The site on this GRF-type domain-containing protein from wheat (Triticum) poses a mixed chemical problem. Aromatic and aliphatic side chains along its helices and loops lie beside charged groups and exposed backbone, so a binder must cover greasy surface without stranding polar atoms. All structures and binding outcomes described here came from prediction, not measurement.

Target sequence: MVSWDDLPSSSGDDSVTSKAPATIFCEEWRGLAIDLPSFTCQHGTLCEKVVAFESVDTGRRFLTCAQKEVPSCNYVEWVDPEWPDVMKMSQARIWSMYEEETKQNLRQNVLNVEENLKILEEKKKLEKE

Starting minibinder, 63 residues: MSKEEEKKLILKHLKDLEKRFDENEKHIRKKYPDKNSPVAYNKIKMMRKFLEKIKKVSLSLID

The two are predicted to dock like this:
Amino acid sequence: MVSWDDLPSSSGDDSVTSKAPATIFCEEWRGLAIDLPSFTCQHGTLCEKVVAFESVDTGRRFLTCAQKEVPSCNYVEWVDPEWPDVMKMSQARIWSMYEEETKQNLRQNVLNVEENLKILEEKKKLEKE
Amino acid sequence: MSKEEEKKLILKHLKDLEKRFDENEKHIRKKYPDKNSPVAYNKIKMMRKFLEKIKKVSLSLID
């Protein structure tokens, strides 16, 4: 499964809704929620068991709509209580630092690609001469 | 909530978080079986650093 750093994604990462959290894989809490008493979302479809990522809720278990082919469903039912405020503050700070580091890395990658393209063009120019 | 109750709750949540990150690490190793994959290595290293930071900061903010 995708780590927290690449994108806010899950196993169905090509269709991100505006409200559904990113997820990580957890063997203990995965798959369809058919073994739970309340295993359908508000639209009556099956839910899947997932673990939240990239937020103050990182690590909390929740249920979300398992349907990937229908229009987006933002159903979220948390199984774990909210983390204590101290933990949420810690996560928010760490995610903020991480988000800034990611932005800096993207800027540098763009500059590196641009420089490599310049070098390649100079090589082509020299080879034609 | 008392400070003792808050401390116990934080310790429980750190334990839960660590367990879930351990499960995700096992998944990453299965998804990227090449032991030389820098993507898998960096993801695992970063998650481990996250756990270290959140434990240190969270515990330092309680008595």

The binder began with two helices against the target. The first laid Leu9, Ile10, His13 and Leu14 over the target's Trp83–Met87 stretch, while the second set Phe50 against target Ile94 and Trp95. Each mutant was made from the template, the best design at that point, and compared with it.

Arg20Ile/Met46Phe left predicted binding about the same. In the first helix, Arg20 had made a salt bridge to target Asp80 and a hydrogen bond to the backbone of Gly59; isoleucine traded these for nonpolar contact with target Ile24, Cys26 and Val51. In the second, Phe46 kept target Trp4 and Tyr98 and added Trp95. The pose shifted, and a loss at one position may have offset a gain at the other.

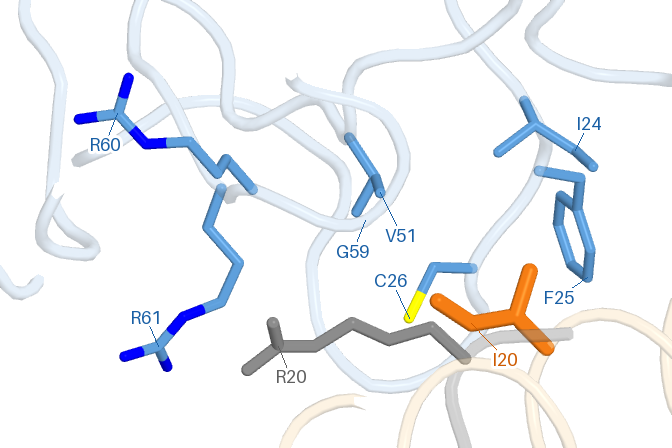
Arg20Ile near target Ile24, Cys26, Val51 and Gly59, with the old side chain gray, the new one orange and target residues blue. Only one of the repeated predictions is pictured each time, with dashes for its possible hydrogen bonds; some don't hold up in repeat predictions, and the text doesn't count them.

Predicted binding was weaker for Asn24Leu/Phe50Leu, which could not be docked reliably. Leucine cannot reproduce Asn24's hydrogen bond to the backbone of target Phe25, and it offers less surface than Phe50 to target Ile94 and Trp95. Either could have mattered.

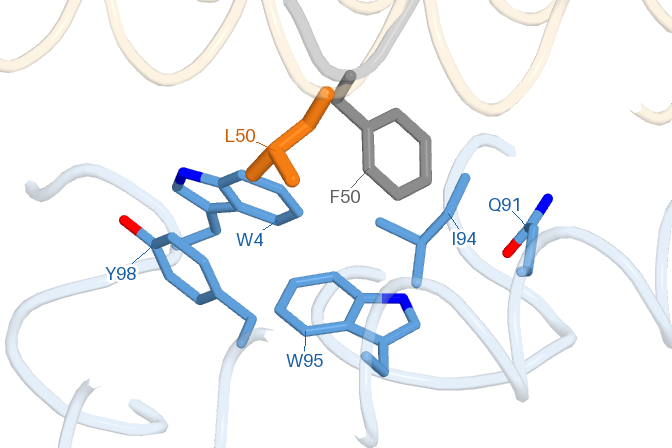
Phe50Leu, overlaid on the template's pose, among target Ile94, Trp95 and Tyr98.

Phe21Asp/Lys31Leu was expected to hurt, and its placement was uncertain. Lys31 had no regular partner, whereas Phe21 had rested on target Ile24 and Thr58, so a carboxylate on that largely nonpolar patch was the likelier culprit.

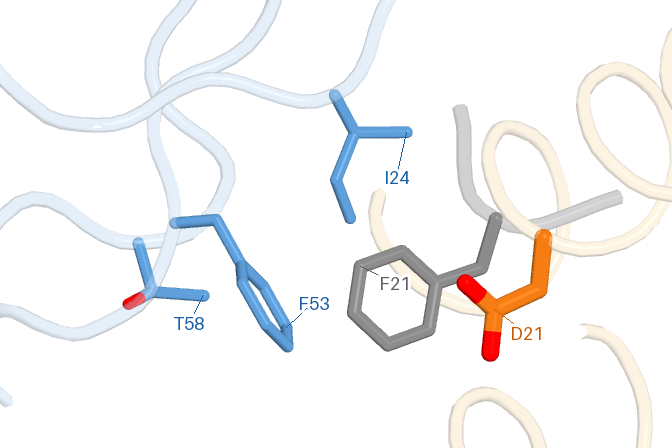
Phe21Asp beside target Ile24, Phe53 and Thr58.

With Lys43Met/Val57Ile, predicted binding weakened and no dependable pose emerged. In the second helix, Lys43 had only grazed target Val2, and Val57 had sat against target Ser90. Isoleucine may have crowded that spot, but the contacts do not settle it.

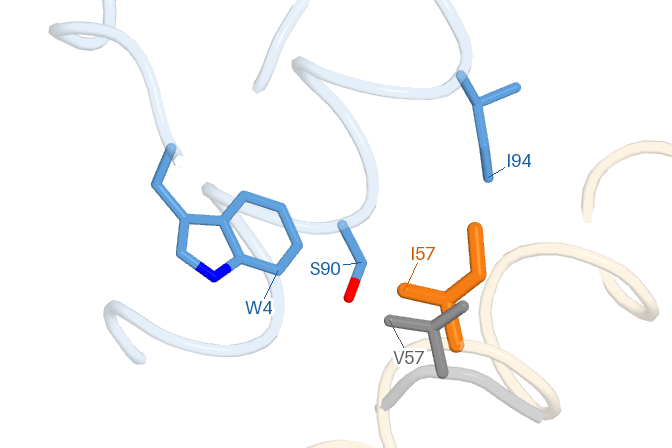
Val57Ile near target Ser90 and Ile94.

Glu23Ser/His27Tyr gave stronger predicted binding. Glu23 had merely brushed target Cys26 and Glu28, and His27 had lacked a steady partner. In a shifted pose, Ser23 lay against target Cys26 and hydrogen-bonded to the Glu27 backbone and to Glu28, while Tyr27 covered target Phe25. Removing a negative charge beside an acidic loop and adding aromatic contact both plausibly contributed. This mutant became the template.

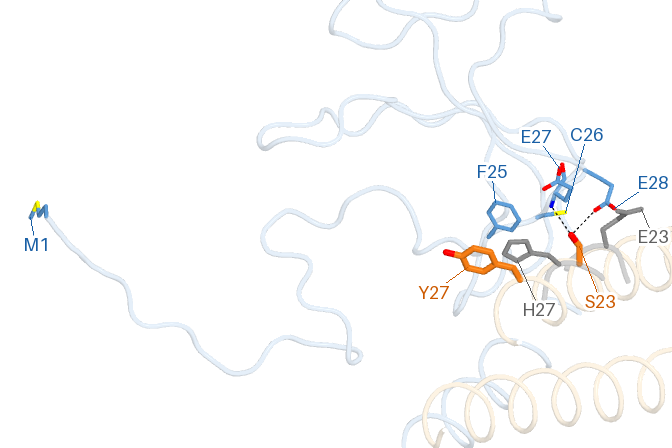
Glu23Ser/His27Tyr along target Phe25, Cys26, Glu27 and Glu28.

Arg20Ile/Met47Lys was expected to hurt. Ile20 touched target Cys26, Val51 and Gly59 but gave up the arginine's polar bonds. Lys47 left target Phe53, which the methionine had contacted, and brought a charged side chain against target Ile24. Since Ile20 had been tolerated in another pairing, the lysine may have shared the blame.

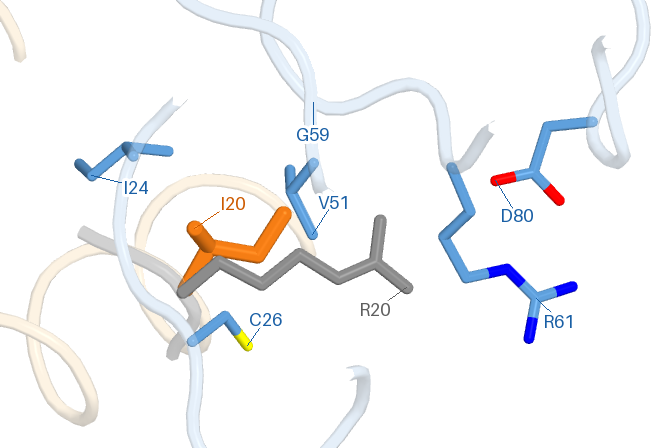
Arg20Ile near target Cys26, Val51, Gly59 and Asp80.

Phe21Ile/Phe50Trp made little predicted difference, and the template stayed. Ile21 retained only target Phe53, losing Ile24 and Thr58. Trp50 lay against the same target residues as the phenylalanine, including Ile94, Trp95 and Tyr98, though a backbone hydrogen bond to Tyr98 disappeared. Both positions apparently had some latitude among hydrophobic shapes.

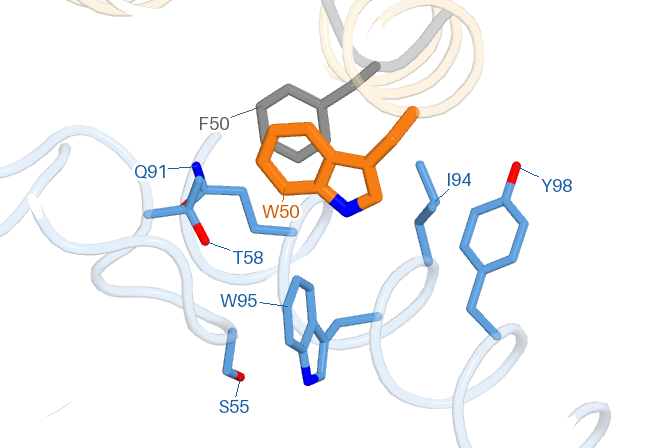
Phe50Trp among target Thr58, Gln91, Ile94, Trp95 and Tyr98.

For Arg20Leu/Lys49Arg, predicted binding was weaker. Arg49 formed a salt bridge with target Glu101, where the lysine had only skimmed Tyr98. Leu20, however, exchanged the bonds to target Asp80 and Gly59 for contact with Ile24, Cys26 and Val51, and binder Ser23 lost its hydrogen bond to target Glu28. The new ion pair seemingly could not compensate.

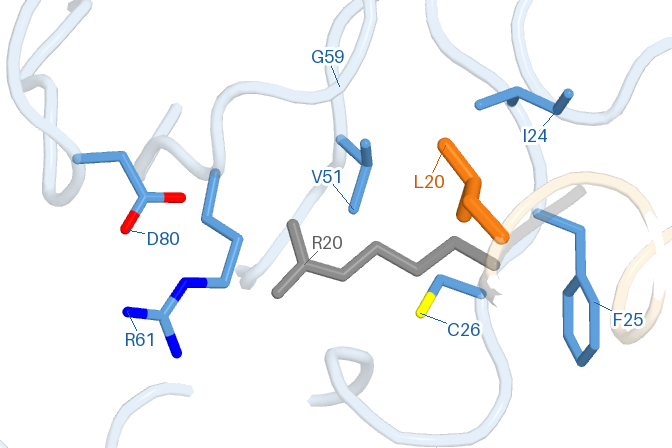
Arg20Leu near target Ile24, Cys26, Val51 and Asp80.

Arg20Lys/Lys43Met was expected to hurt badly, and yielded no trustworthy pose. Lysine keeps the charge but lacks the broad guanidinium group, so it may not bridge target Asp80 and Gly59. Yet Lys43 now lay against target Phe53, and Lys43Met had already appeared in a weaker mutant, so the cause remained ambiguous.

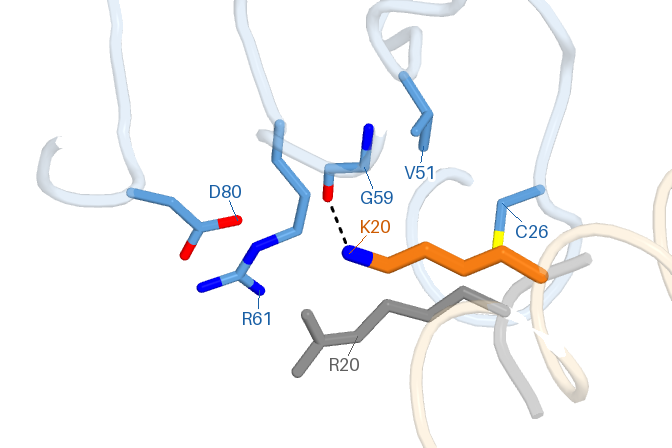
Arg20Lys near target Gly59, Arg61 and Asp80.

Predicted binding was far weaker with Tyr27Val/Phe50Glu, whose position on the target was unresolved. Valine probably reached target Phe25 poorly. Glutamate would have put a charge among target Ile94, Trp95 and Tyr98, shedding its water with no positive partner in return.

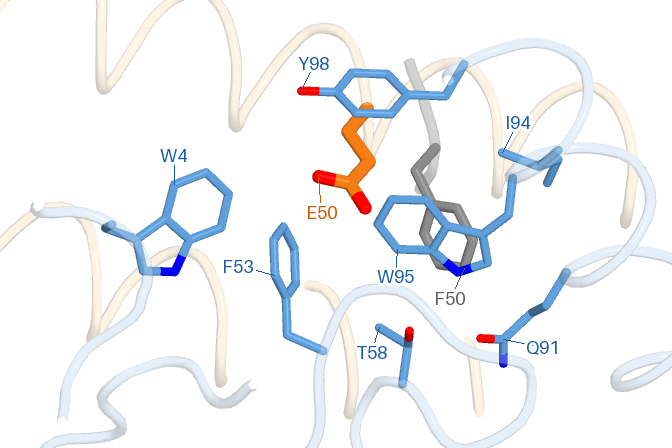
Phe50Glu among target Phe53, Ile94, Trp95 and Tyr98.

Glu6Asp/Arg20Tyr also made predicted binding much weaker, with no reliable docking. Glu6, early in the first helix, had no consistent target contact. Suspicion therefore fell on Tyr20, a rigid, neutral ring unable to form the salt bridge to target Asp80.

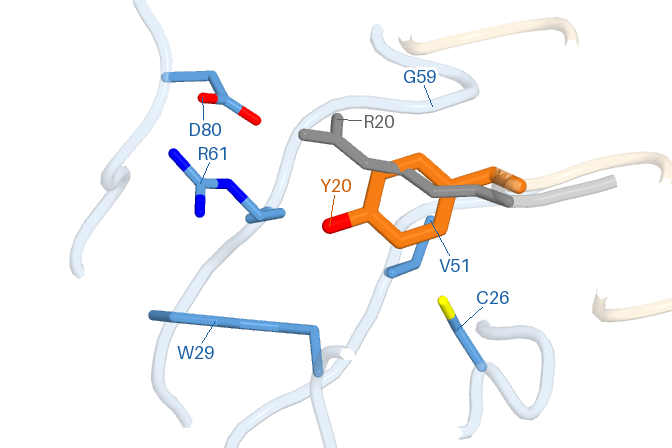
Arg20Tyr, overlaid on the template's pose, near target Cys26, Gly59 and Asp80.

Arg20Asp/Lys43Asp was expected to hurt. Asp20 touched only target Val51, and Asp43 left target Phe53 for glancing contact with Val2 and Trp4. The pose moved, perhaps because reversing the charge at position 20 turned attraction to target Asp80 into repulsion.

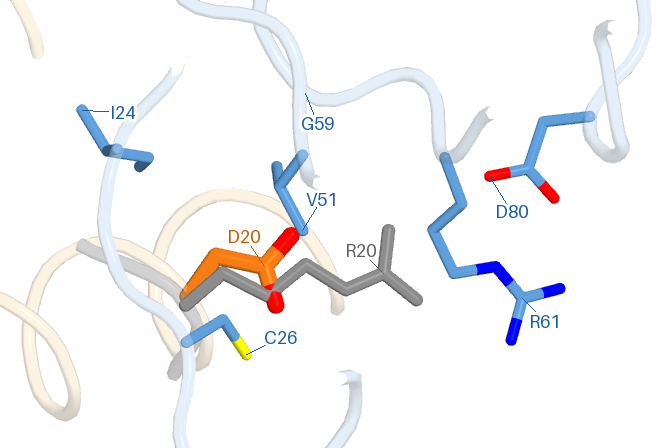
Arg20Asp near target Val51, Arg61 and Asp80.

Weaker binding was predicted for Arg20Leu/Tyr27Leu, which found no well-defined pose. It removed both the arginine's polar bonds and the ring lying on target Phe25, and their effects could not be separated.

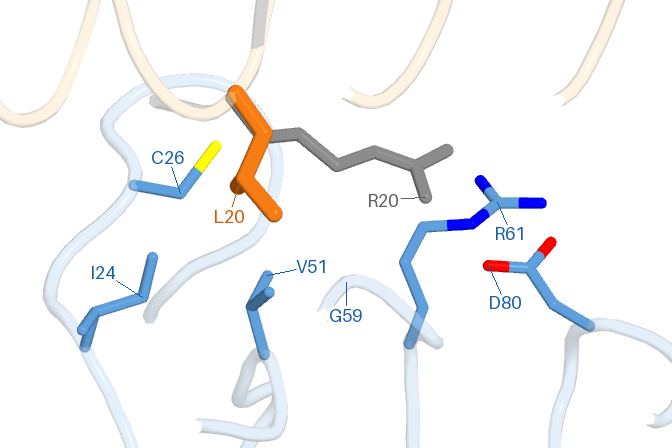
Arg20Leu, overlaid on the template's pose, near target Val51, Gly59 and Asp80.

Tyr27Met alone left predicted binding essentially unchanged and was not carried forward. Methionine kept target Phe25 and reached Cys26 and Arg30, although binder Ser23 lost its bond to target Glu28. A long, flexible hydrophobe could evidently stand in for the ring.

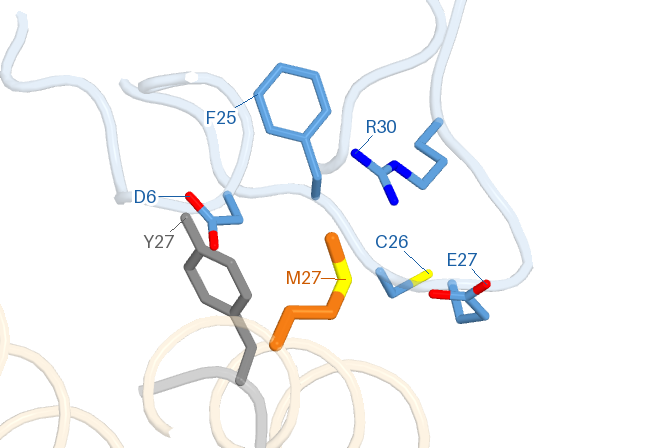
Tyr27Met beside target Phe25, Cys26 and Arg30.

His13Glu made predicted binding far stronger and became the template. In the first helix, histidine had contacted only target Trp83, whereas glutamate lay along Trp83, Pro84 and Met87. Binder Met47 also gained target Ile24, and Phe50 gained target Phe53 while losing Gln91. The glutamate's methylenes may have fitted this ridge better than a ring, but no salt bridge appeared, and the contacts only partly explain so large a gain.

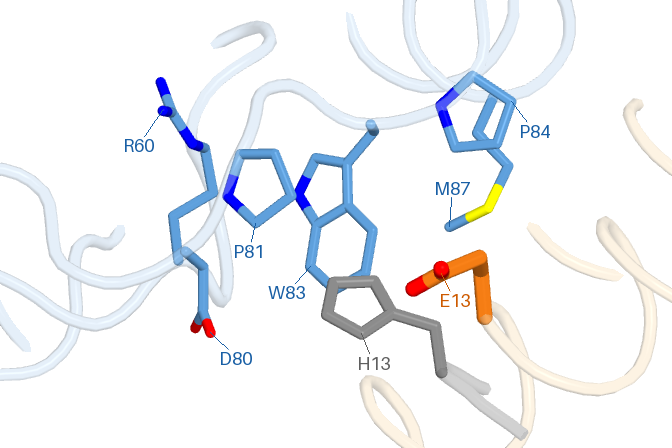
His13Glu against target Trp83, Pro84 and Met87.

Leu17Met/Leu61Asp was expected to hurt severely. Met17 preserved the leucine's contact with target Trp83. Near the end of the second helix, however, Asp61 scarcely reached target Val86, which Leu61 had covered, and binder Ser58 lost its hydrogen bonds to target Ser90. Replacing a hydrophobe with a short acid probably loosened that end.

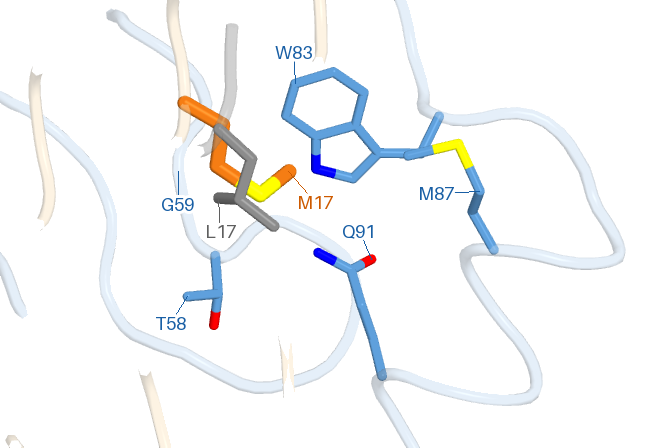
Leu17Met near target Trp83 and Met87.

Asp16Glu/Met46Phe strengthened predicted binding and was kept. Asp16 had lacked a steady contact, while the longer glutamate reached target Trp83. Phe46 retained target Trp4 and Tyr98 and added Leu7 and Phe53, and binder Leu17 picked up target Met87. A ring plausibly suited that aromatic cluster, though neither substitution was tested alone.

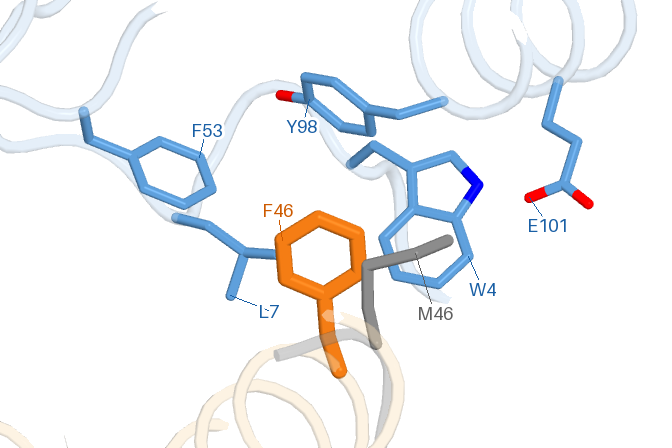
Met46Phe among target Trp4, Leu7, Phe53 and Tyr98.

That mutant was the best overall, carrying His13Glu/Asp16Glu/Glu23Ser/His27Tyr/Met46Phe. Its predicted binding was far stronger than the starting design's, and its interface was modelled with confidence.

Final sequence: MSKEEEKKLILKELKELEKRFDSNEKYIRKKYPDKNSPVAYNKIKFMRKFLEKIKKVSLSLID

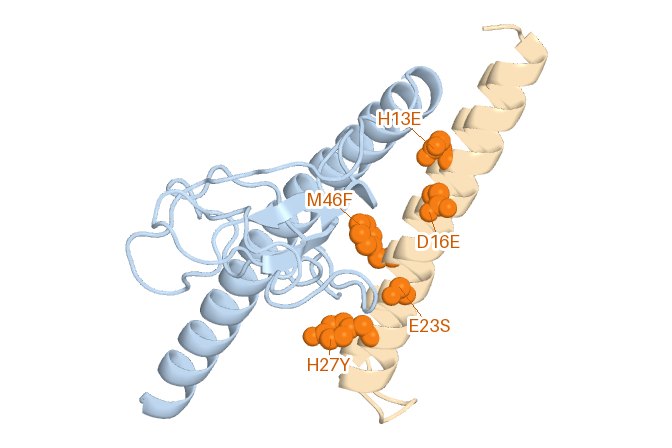
The final complex, with the target pale blue, the binder pale orange and side chains that differ from the start as orange spheres.

The predictions favored a broad hydrophobic face with well-placed polar anchors. On the binder's second helix, that meant aromatic rings at 46 and 50 against the target's cluster of Trp4, Phe53, Ile94, Trp95 and Tyr98, methionine at 47, and leucine at 61 over target Val86. On the first, it meant glutamate at 13, the clearest single gain, and perhaps at 16, with Leu17 alongside on the target's Trp83–Met87 ridge. Position 21 suited a hydrophobe, Ser23 and Asn24 supplied hydrogen bonds to the target's Phe25–Glu28 loop, and position 27 accepted tyrosine or methionine. Arginine was the safest choice at 20, linking target Asp80 and Gly59, since no mutant lacking it improved on its template. Although the evidence came from paired substitutions, the predictions argued against acids at 20, 21, 50 and 61, lysine at 47, and smaller side chains at 27 and 50.